# Nanobody substitutions against a Hymenobacter DUF2490 protein

The nanobody covers a surface of strands and adjoining loops on a DUF2490 domain-containing protein from Hymenobacter, where hydrophobic side chains lie among acidic and basic ones. Every structure and binding outcome here is computed, and none is measured.

Target sequence: MQKSTPFLWRGTMLLASLMLRMLHPASAQQTPRPAMRSNVSNAWLIFLSDTRLSKRWGIHAEAQVLRSRSSALGCQNVFRAGANYYVVDNLLLTGGYAYSQSALDGGLPGAPEHRLYQQVQLCDTKSRVQLQHRYRLEERWVQVQPGQQFIYLNRMRYQLRLTLPLIGKKLTEGVPFLVGSNEVFLGFGRNENKRLLQQNRAYLGLGYQITKAAAVEIGYLNQLVLPRQESRFEVNENVQFSLCFNPDLRPTASPATH

Starting nanobody: QVQLVESGGGLVQAGDSLRLSCAASGLDLRRFVLGWFRQAPGREREFVASIRPNGRTTYGTDSVKGRFAISRDNAKNTMYLQMNSLKPEDTAVYYCAAAVPLPDDYEYVYWGQGTQVTVSS

Predicted structure:
Amino acid sequence: MQKSTPFLWRGTMLLASLMLRMLHPASAQQTPRPAMRSNVSNAWLIFLSDTRLSKRWGIHAEAQVLRSRSSALGCQNVFRAGANYYVVDNLLLTGGYAYSQSALDGGLPGAPEHRLYQQVQLCDTKSRVQLQHRYRLEERWVQVQPGQQFIYLNRMRYQLRLTLPLIGKKLTEGVPFLVGSNEVFLGFGRNENKRLLQQNRAYLGLGYQITKAAAVEIGYLNQLVLPRQESRFEVNENVQFSLCFNPDLRPTASPATH
Amino acid sequence: QVQLVESGGGLVQAGDSLRLSCAASGLDLRRFVLGWFRQAPGREREFVASIRPNGRTTYGTDSVKGRFAISRDNAKNTMYLQMNSLKPEDTAVYYCAAAVPLPDDYEYVYWGQGTQVTVSS
Repeated sequence: MQKSTPFLWRGTMLLASLMLRMLHPASAQQTPRPAMRSNVSNAWLIFLSDTRLSKRWGIHAEAQVLRSRSSALGCQNVFRAGANYYVVDNLLLTGGYAYSQSALDGGLPGAPEHRLYQQVQLCDTKSRVQLQHRYRLEERWVQVQPGQQFIYLNRMRYQLRLTLPLIGKKLTEGVPFLVGSNEVFLGFGRNENKRLLQQNRAYLGLGYQITKAAAVEIGYLNQLVLPRQESRFEVNENVQFSLCFNPDLRPTASPATH
Repeated sequence: QVQLVESGGGLVQAGDSLRLSCAASGLDLRRFVLGWFRQAPGREREFVASIRPNGRTTYGTDSVKGRFAISRDNAKNTMYLQMNSLKPEDTAVYYCAAAVPLPDDYEYVYWGQGTQVTVSS
């Protein structure tokens, strides 16, 4: 029997409540002013993969294609790769590199970005609900113009993700599921007088476990962007499509046969 | 070398108009979010207006909305702030700034030295 500690359970429930409040039309309290909104037809295509290779090691990979038809930026592609270190069953450390490229409206190339990242993931399960806490620290180098120096930026991210199988108690092959998540982005280290909160992402989706390793999702993503030096914020509404591929390639003992 | 130089400030009376200019060198303004900020004595610097590469504009609090208009001329590599119906409360040093437009965040990294605007009653 695996028990969550009371502290982790309490923290998990508090964070889940806050996430539900952020997804709820507490947008009635969100007559955000001043605000700039993009169209709801923005689309995000996400690939996420954690491939486990051994008891301790695995590979983390992401690919993201972010389309916006009404923002100043036309699209962004993000590619990420890293090494996973499995400390214990519910604690995963990750370190790696990400590359981002973008295009501005009108076809001009956006600034290329290089990132190093460090990540901690904590998983917990209570009843049928799977919880994931993800802390990610990013060191970002953005090239301002061709041939110009890079600008260095720091960012911390925290994500809480809840997953609920809609059939049965576990996410096995063929099981549909409900998923919700909230992520906050905190910028720091450049200008001490800036607002720390850079972005919030609230996500609610439906998924399907295609195989033991592969799942797909479709959902709604509300993205709040706070340009720290402006008194305004931007709300983007997106449809998100996700493919998750998490194969377990550990050498395992075959079932005993005689 | 990157430079942003403001001009067009001065002393005017309430109700008058001014146009501020921000000339850029070492930057292709088409690639940046451009903004105007102001700082009155004893107050924190505040956002006035911005213009994105696609031409969309954003204005700060309601105190400037409808009176100020941000624009740019890409051929001259210059940004403007047209200020109409000026009030004594608009008295401040006005700064132009440029930000790299990142998809999920942007931060103004180039700043001008400022130009004084004084509005007398």

Numbering runs sequentially along each chain, without an antibody numbering scheme. The binder's CDR3 spans the target's Val142, Val144 and Ile151 and its loop around Gln229 and Glu230, with CDR1 and CDR2 contacting neighbouring loops. Each step substitutes binder residues in the reference, the best design so far, and is compared with it.

## Step 1: arginine 30 to leucine, leucine 102 to valine, tyrosine 108 to phenylalanine

Predicted binding is reduced, and the starting design remains the reference. In CDR3, Phe108 still lies against target Gln229 but loses the tyrosine's packing and hydrogen bond with target Glu230, while Val102 keeps touching target Val142. CDR1 position 30 gives up only marginal contacts. The missing hydroxyl may matter, but the pose also shifts and no substitution is isolated.

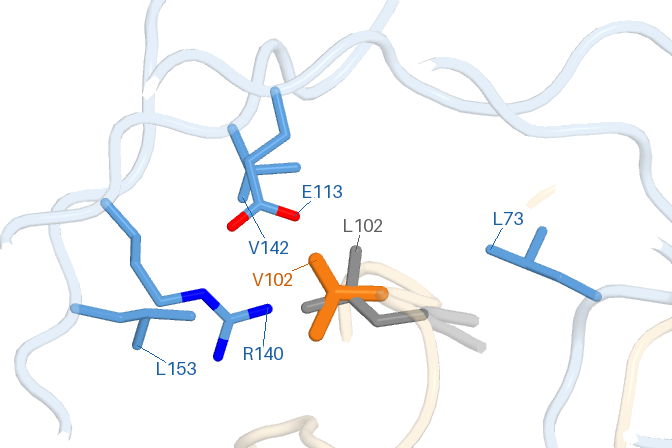
Leucine 102 to valine near target Arg140, Val142 and Leu153, with the old side chain gray, the new one orange and target residues blue. In every panel, a dashed line is a polar contact in that particular model; a bond that most other predictions lack is treated as absent in the text.

## Step 2: aspartate 104 to threonine

Predicted binding is essentially unchanged, so the reference stays. This CDR3 aspartate forms salt bridges with target Arg155 and Arg201 and a backbone hydrogen bond to target Gln199, whereas threonine only grazes the surface. Those bridges apparently add little, perhaps because burying charges costs about as much as pairing them returns.

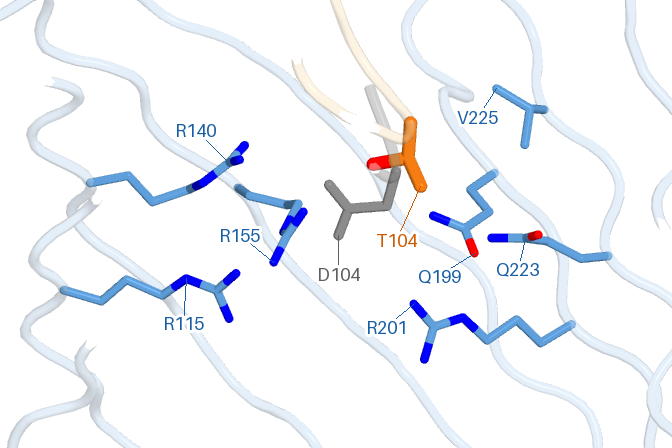
Aspartate 104 to threonine beside target Arg155, Gln199 and Arg201.

## Step 3: leucine 27 to aspartate, tyrosine 108 to asparagine

This variant is far less likely to bind, by the model, and is discarded. It has no reliable placement on the target, so its contacts cannot be read. Leu27 in CDR1 only brushes target Gln145, while Tyr108 packs and hydrogen-bonds against target Gln229 and Glu230. Losing the ring is the likelier cause, though either change could contribute.

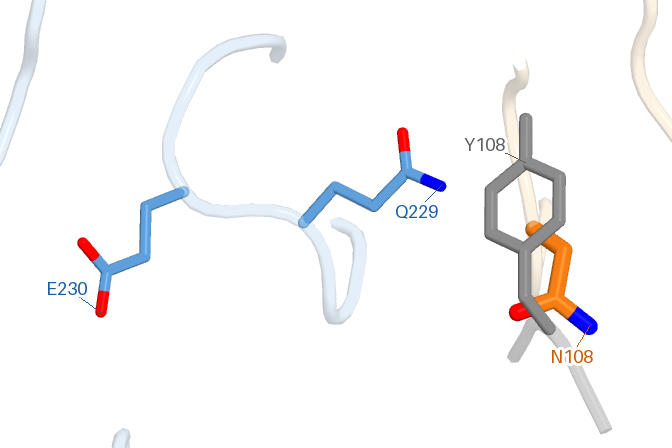
Tyrosine 108 to asparagine with target Gln229 and Glu230.

## Step 4: threonine 58 to leucine

Predicted affinity stays about level, and threonine is retained. In CDR2, leucine preserves the packing against target Arg232 and also reaches target Ala35, but the extra hydrophobic contact brings no evident benefit.

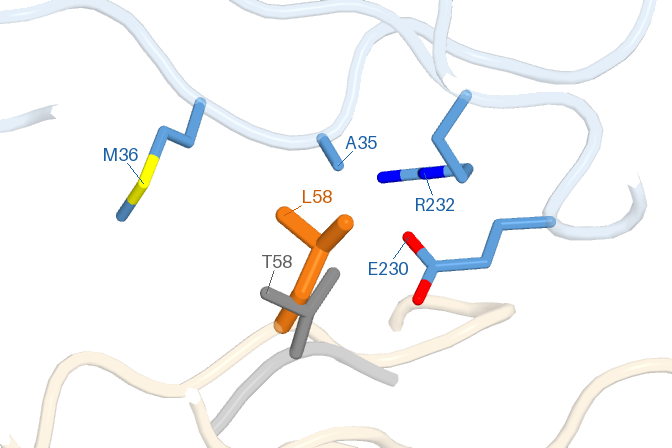
Threonine 58 to leucine near target Ala35, Met36 and Arg232.

## Step 5: tyrosine 108 to arginine

The substitution is predicted to destabilize the complex severely and is dropped. Arginine might seem a natural partner for target Glu230, yet no dependable pose emerges. With nothing else changed, this shows how much the modelled interface relies on Tyr108. A flexible, charged chain probably cannot replace a flat ring against target Gln229.

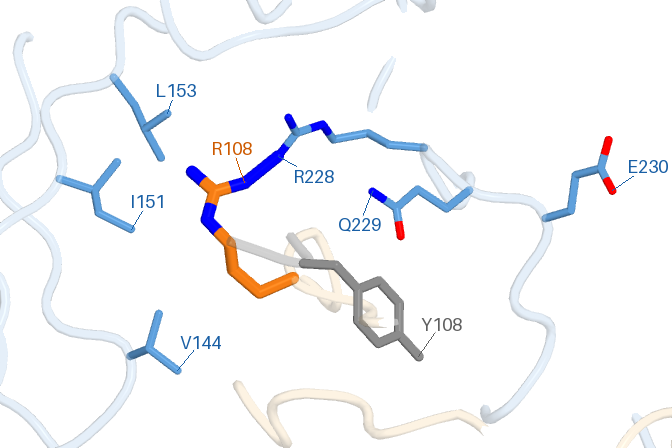
Tyrosine 108 to arginine near target Arg228, Gln229 and Glu230.

## Step 6: tyrosine 59 to phenylalanine, aspartate 105 to lysine

Together these are predicted to weaken binding, and neither is kept. CDR2 position 59 makes no lasting target contact with either ring. In CDR3, binder Asp105 pairs with target Arg140 and hydrogen-bonds to target Gln198; lysine exchanges these for a salt bridge to target Glu192. Binder Asp104 also loses its backbone bond to target Gln199. Reversing a charge near target arginines is the more plausible cause.

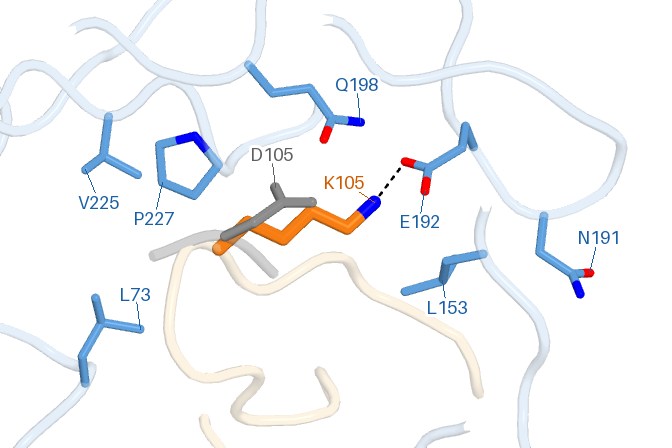
Aspartate 105 to lysine near target Glu192, Gln198 and Pro227.

## Step 7: phenylalanine 32 to glutamine, tyrosine 108 to serine

Predicted affinity is much lower, leaving the reference as it is. Phe32 in CDR1 normally rests on target Val144 and Gln145, and Tyr108 on target Gln229 and Glu230. With both rings replaced, the binder cannot be placed with confidence. The result fits a need for the ring at 108, though position 32 may share responsibility.

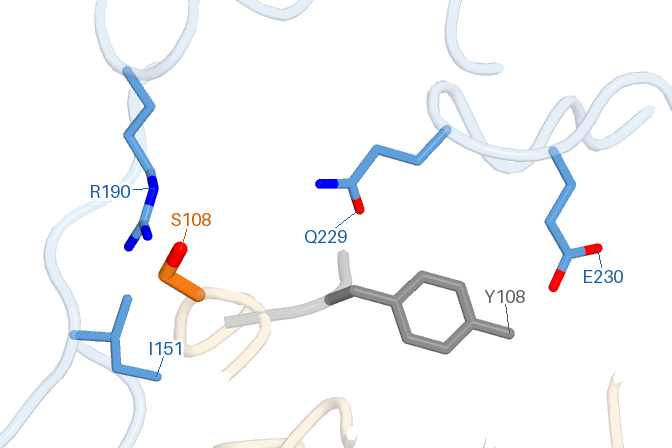
Tyrosine 108 to serine, overlaid on the earlier design's pose, with target Gln229 and Glu230.

## Step 8: leucine 102 to isoleucine, glutamate 107 to tyrosine

Predicted binding is improved, and this variant becomes the reference. Ile102 keeps the contact with target Val142. Its CDR3 neighbour Tyr107 gives up the glutamate's salt bridges to target Arg190, Lys194 and Arg228 and instead packs against target Ile151 and Gln229. Binder Asp105 now pairs with target Arg228. Covering hydrophobic surface may be worth more than exposed ion pairs, although the two substitutions are not tested separately.

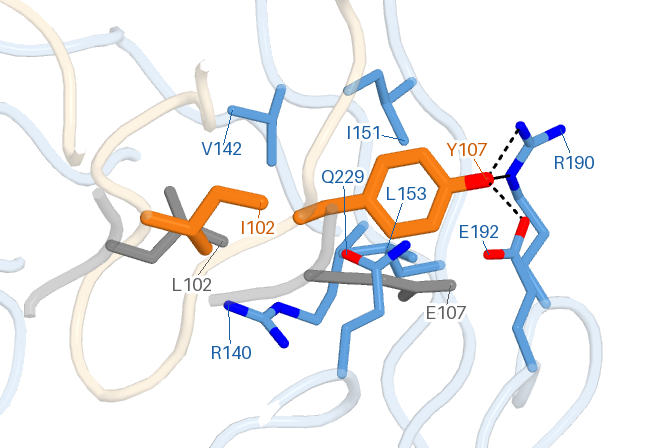
Glutamate 107 to tyrosine and leucine 102 to isoleucine with target Val142, Ile151, Arg190 and Gln229.

## Step 9: arginine 30 to serine, phenylalanine 32 to valine, tyrosine 106 to lysine

The combination leaves predicted binding much the same and is not adopted. The smaller CDR1 residues let go of target Leu108, Val144 and Gln145. In CDR3, Lys106 forms a salt bridge with target Glu230, replacing the tyrosine's packing on target Pro227 and hydrogen bond to target Glu234. The pose moves, and gains and losses may cancel.

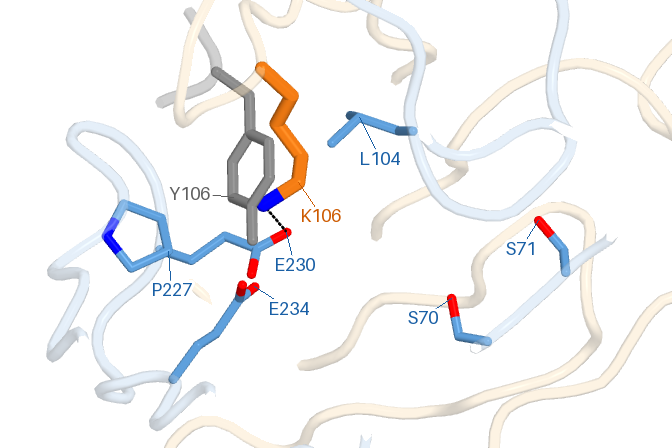
Tyrosine 106 to lysine near target Pro227, Glu230 and Glu234.

## Step 10: proline 103 to alanine

There is no appreciable change in predicted affinity, so proline stays. This CDR3 ring packs against target Leu73 and Gln76, which the smaller alanine scarcely reaches. Binder Asp105 gains a contact with target Pro227, while binder Phe32 loses one with target Gln145. The proline's packing appears dispensable in this reference.

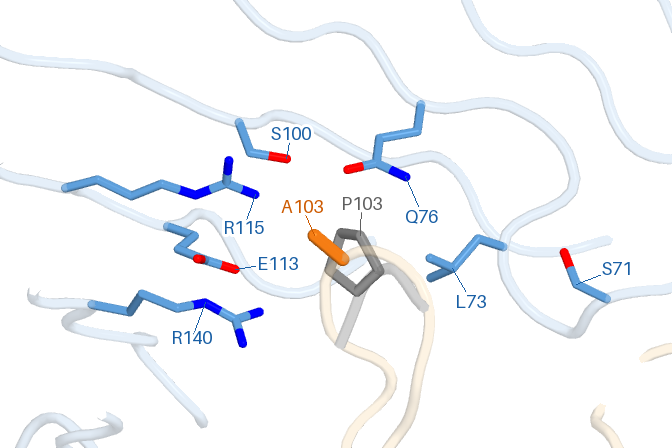
Proline 103 to alanine near target Leu73, Gln76 and Glu113.

## Step 11: proline 53 to alanine, tyrosine 108 to leucine

The pair is predicted to weaken binding sharply and is set aside. No trustworthy pose remains once CDR2 loses the proline resting on target Ala72 and Leu104 and CDR3 loses Tyr108. Hydrophobic bulk alone may be insufficient at 108, where phenylalanine is the only replacement that preserves a pose, but the proline's share is unknown.

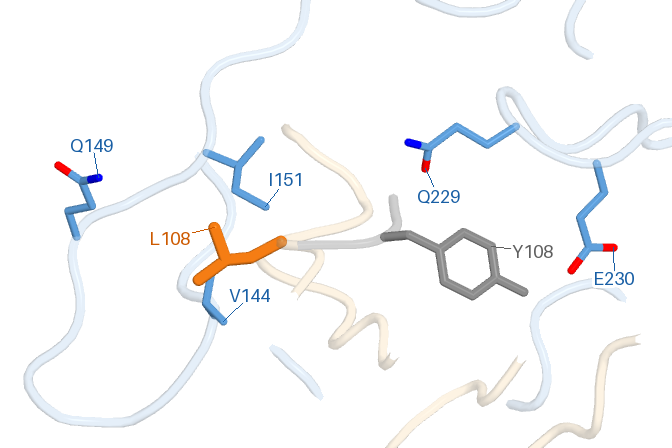
Tyrosine 108 to leucine, laid onto the earlier design's pose, with target Ile151, Gln229 and Glu230.

## Step 12: serine 50 to arginine, valine 100 to isoleucine, tyrosine 106 to arginine

These substitutions are predicted to stabilize the complex, and all three enter the reference. Arg50 in CDR2 and Arg106 in CDR3 each form salt bridges with both target Glu230 and Glu234, replacing neutral hydrogen bonds. Binder Arg52 switches from target Glu234 to target Asp105. In CDR3, Ile100 extends the valine's contact with target Val144 to target Val142. Better charge matching and fuller hydrophobic packing are both plausible contributors.

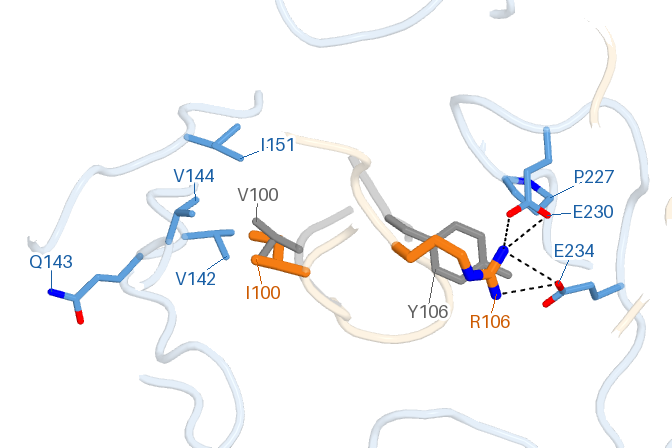
Tyrosine 106 to arginine and valine 100 to isoleucine with target Val142, Val144, Glu230 and Glu234.

## Step 13: arginine 50 to serine, proline 103 to serine, arginine 106 to tyrosine

Predicted affinity is lower, and the reference holds. Restoring Ser50 and Tyr106 removes their positions' salt bridges to target Glu230 and Glu234. New hydrogen bonds, from Tyr106 to target Glu230 and Arg232 and from Ser103 to target Gln76 and Arg115, do not compensate. This supports a role for the arginines, although the change at 103 prevents a clean attribution.

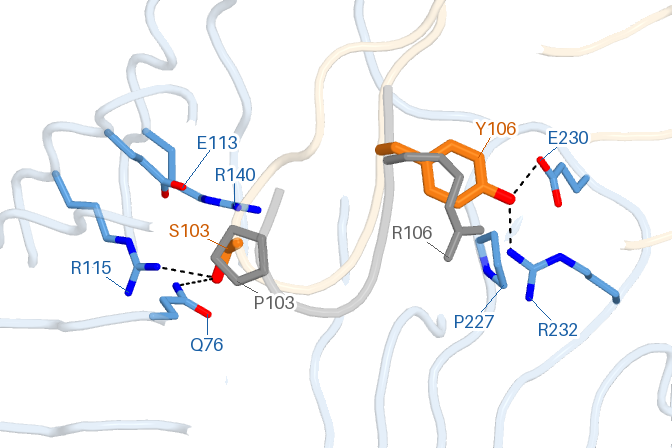
Proline 103 to serine and arginine 106 to tyrosine with target Gln76, Arg115, Glu230 and Arg232.

## Step 14: proline 103 to alanine

In this background the substitution is predicted to strengthen binding, and it joins the reference. Alanine again makes only glancing contact with target Leu73 and Gln76, and binder Asp104 loses its hold on target Gln199, so the contacts do not explain the gain. Freeing the backbone may help CDR3 accommodate the step 12 substitutions, which are absent in step 10.

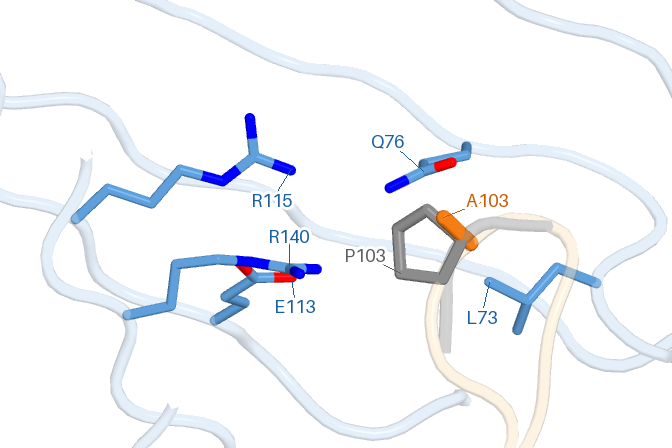
Proline 103 to alanine beside target Leu73, Gln76 and Arg115.

## Step 15: tyrosine 107 to arginine

Predicted binding is greatly reduced, so tyrosine is kept. In the reference its ring lies against target Ile151, Leu153, Asn191 and Arg228. Arginine retains the hydrogen bond to the backbone of target Asn191 and gains a salt bridge to target Glu192, but leaves the hydrophobic residues and brings positive charge close to target Arg228. Binder Asp105 also loses its hydrogen bond to that arginine's backbone. Lost packing and repulsion probably outweigh the new bridge.

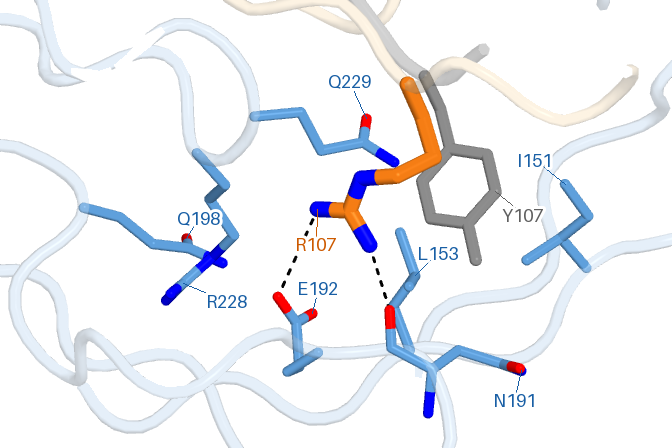
Tyrosine 107 to arginine among target Ile151, Leu153, Glu192 and Arg228.

## Step 16: phenylalanine 32 to isoleucine, arginine 52 to asparagine

The variant is about as likely to bind, by the model, and the reference is unchanged. Ile32 loses contact with target Gln145. Asn52 gives up the arginine's salt bridge to target Asp105 and hydrogen bonds to the backbone of target Arg69 and Ser71. New CDR1 contacts with target Leu104 and Leu108 may offset these losses.

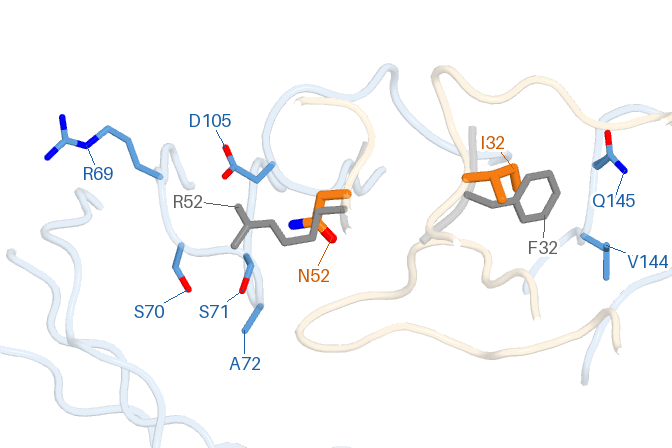
Arginine 52 to asparagine and phenylalanine 32 to isoleucine with target Arg69, Ser71, Asp105 and Gln145.

## The resulting design

The best design is the step 14 reference, carrying Arg50, Ile100, Ile102, Ala103, Arg106 and Tyr107. Its predicted affinity is far higher than that of the starting nanobody, and its interface is modelled with confidence.

Final nanobody: QVQLVESGGGLVQAGDSLRLSCAASGLDLRRFVLGWFRQAPGREREFVARIRPNGRTTYGTDSVKGRFAISRDNAKNTMYLQMNSLKPEDTAVYYCAAAIPIADDRYYVYWGQGTQVTVSS

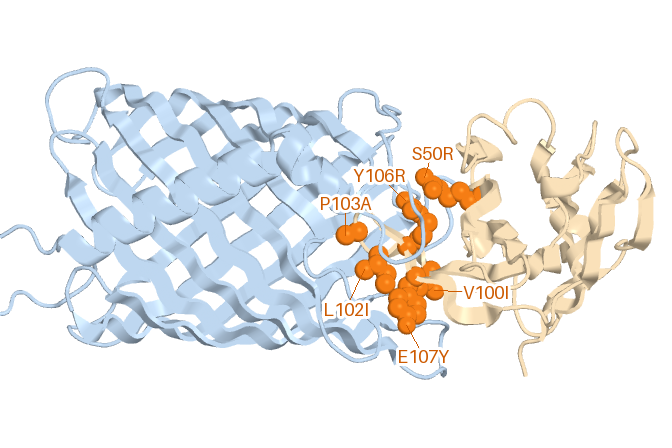
The whole final complex, with the target pale blue, the binder pale orange and side chains that differ from the start as orange spheres.

## What this target wants from a binder

The predictions favor two CDR3 tyrosines most clearly: Tyr108 against target Gln229 and Glu230, and Tyr107 over target Ile151 and Leu153. They also favor arginines at binder positions 50 and 106 facing target Glu230 and Glu234, and isoleucines at 100 and 102 on the patch around target Val142, though these are supported only in combination. An acid at binder position 105 appears to suit nearby target arginines, and alanine at 103 helps only with the step 12 substitutions present.

The predictions argue against non-aromatic residues at binder position 108 and positive charge at 107, and probably at 105. Binder positions 30, 32, 52, 58 and 104 look more tolerant in the backgrounds tried. A salt bridge alone is a poor guide on this surface, and gaining one at the expense of a well-packed ring can sharply reduce predicted binding.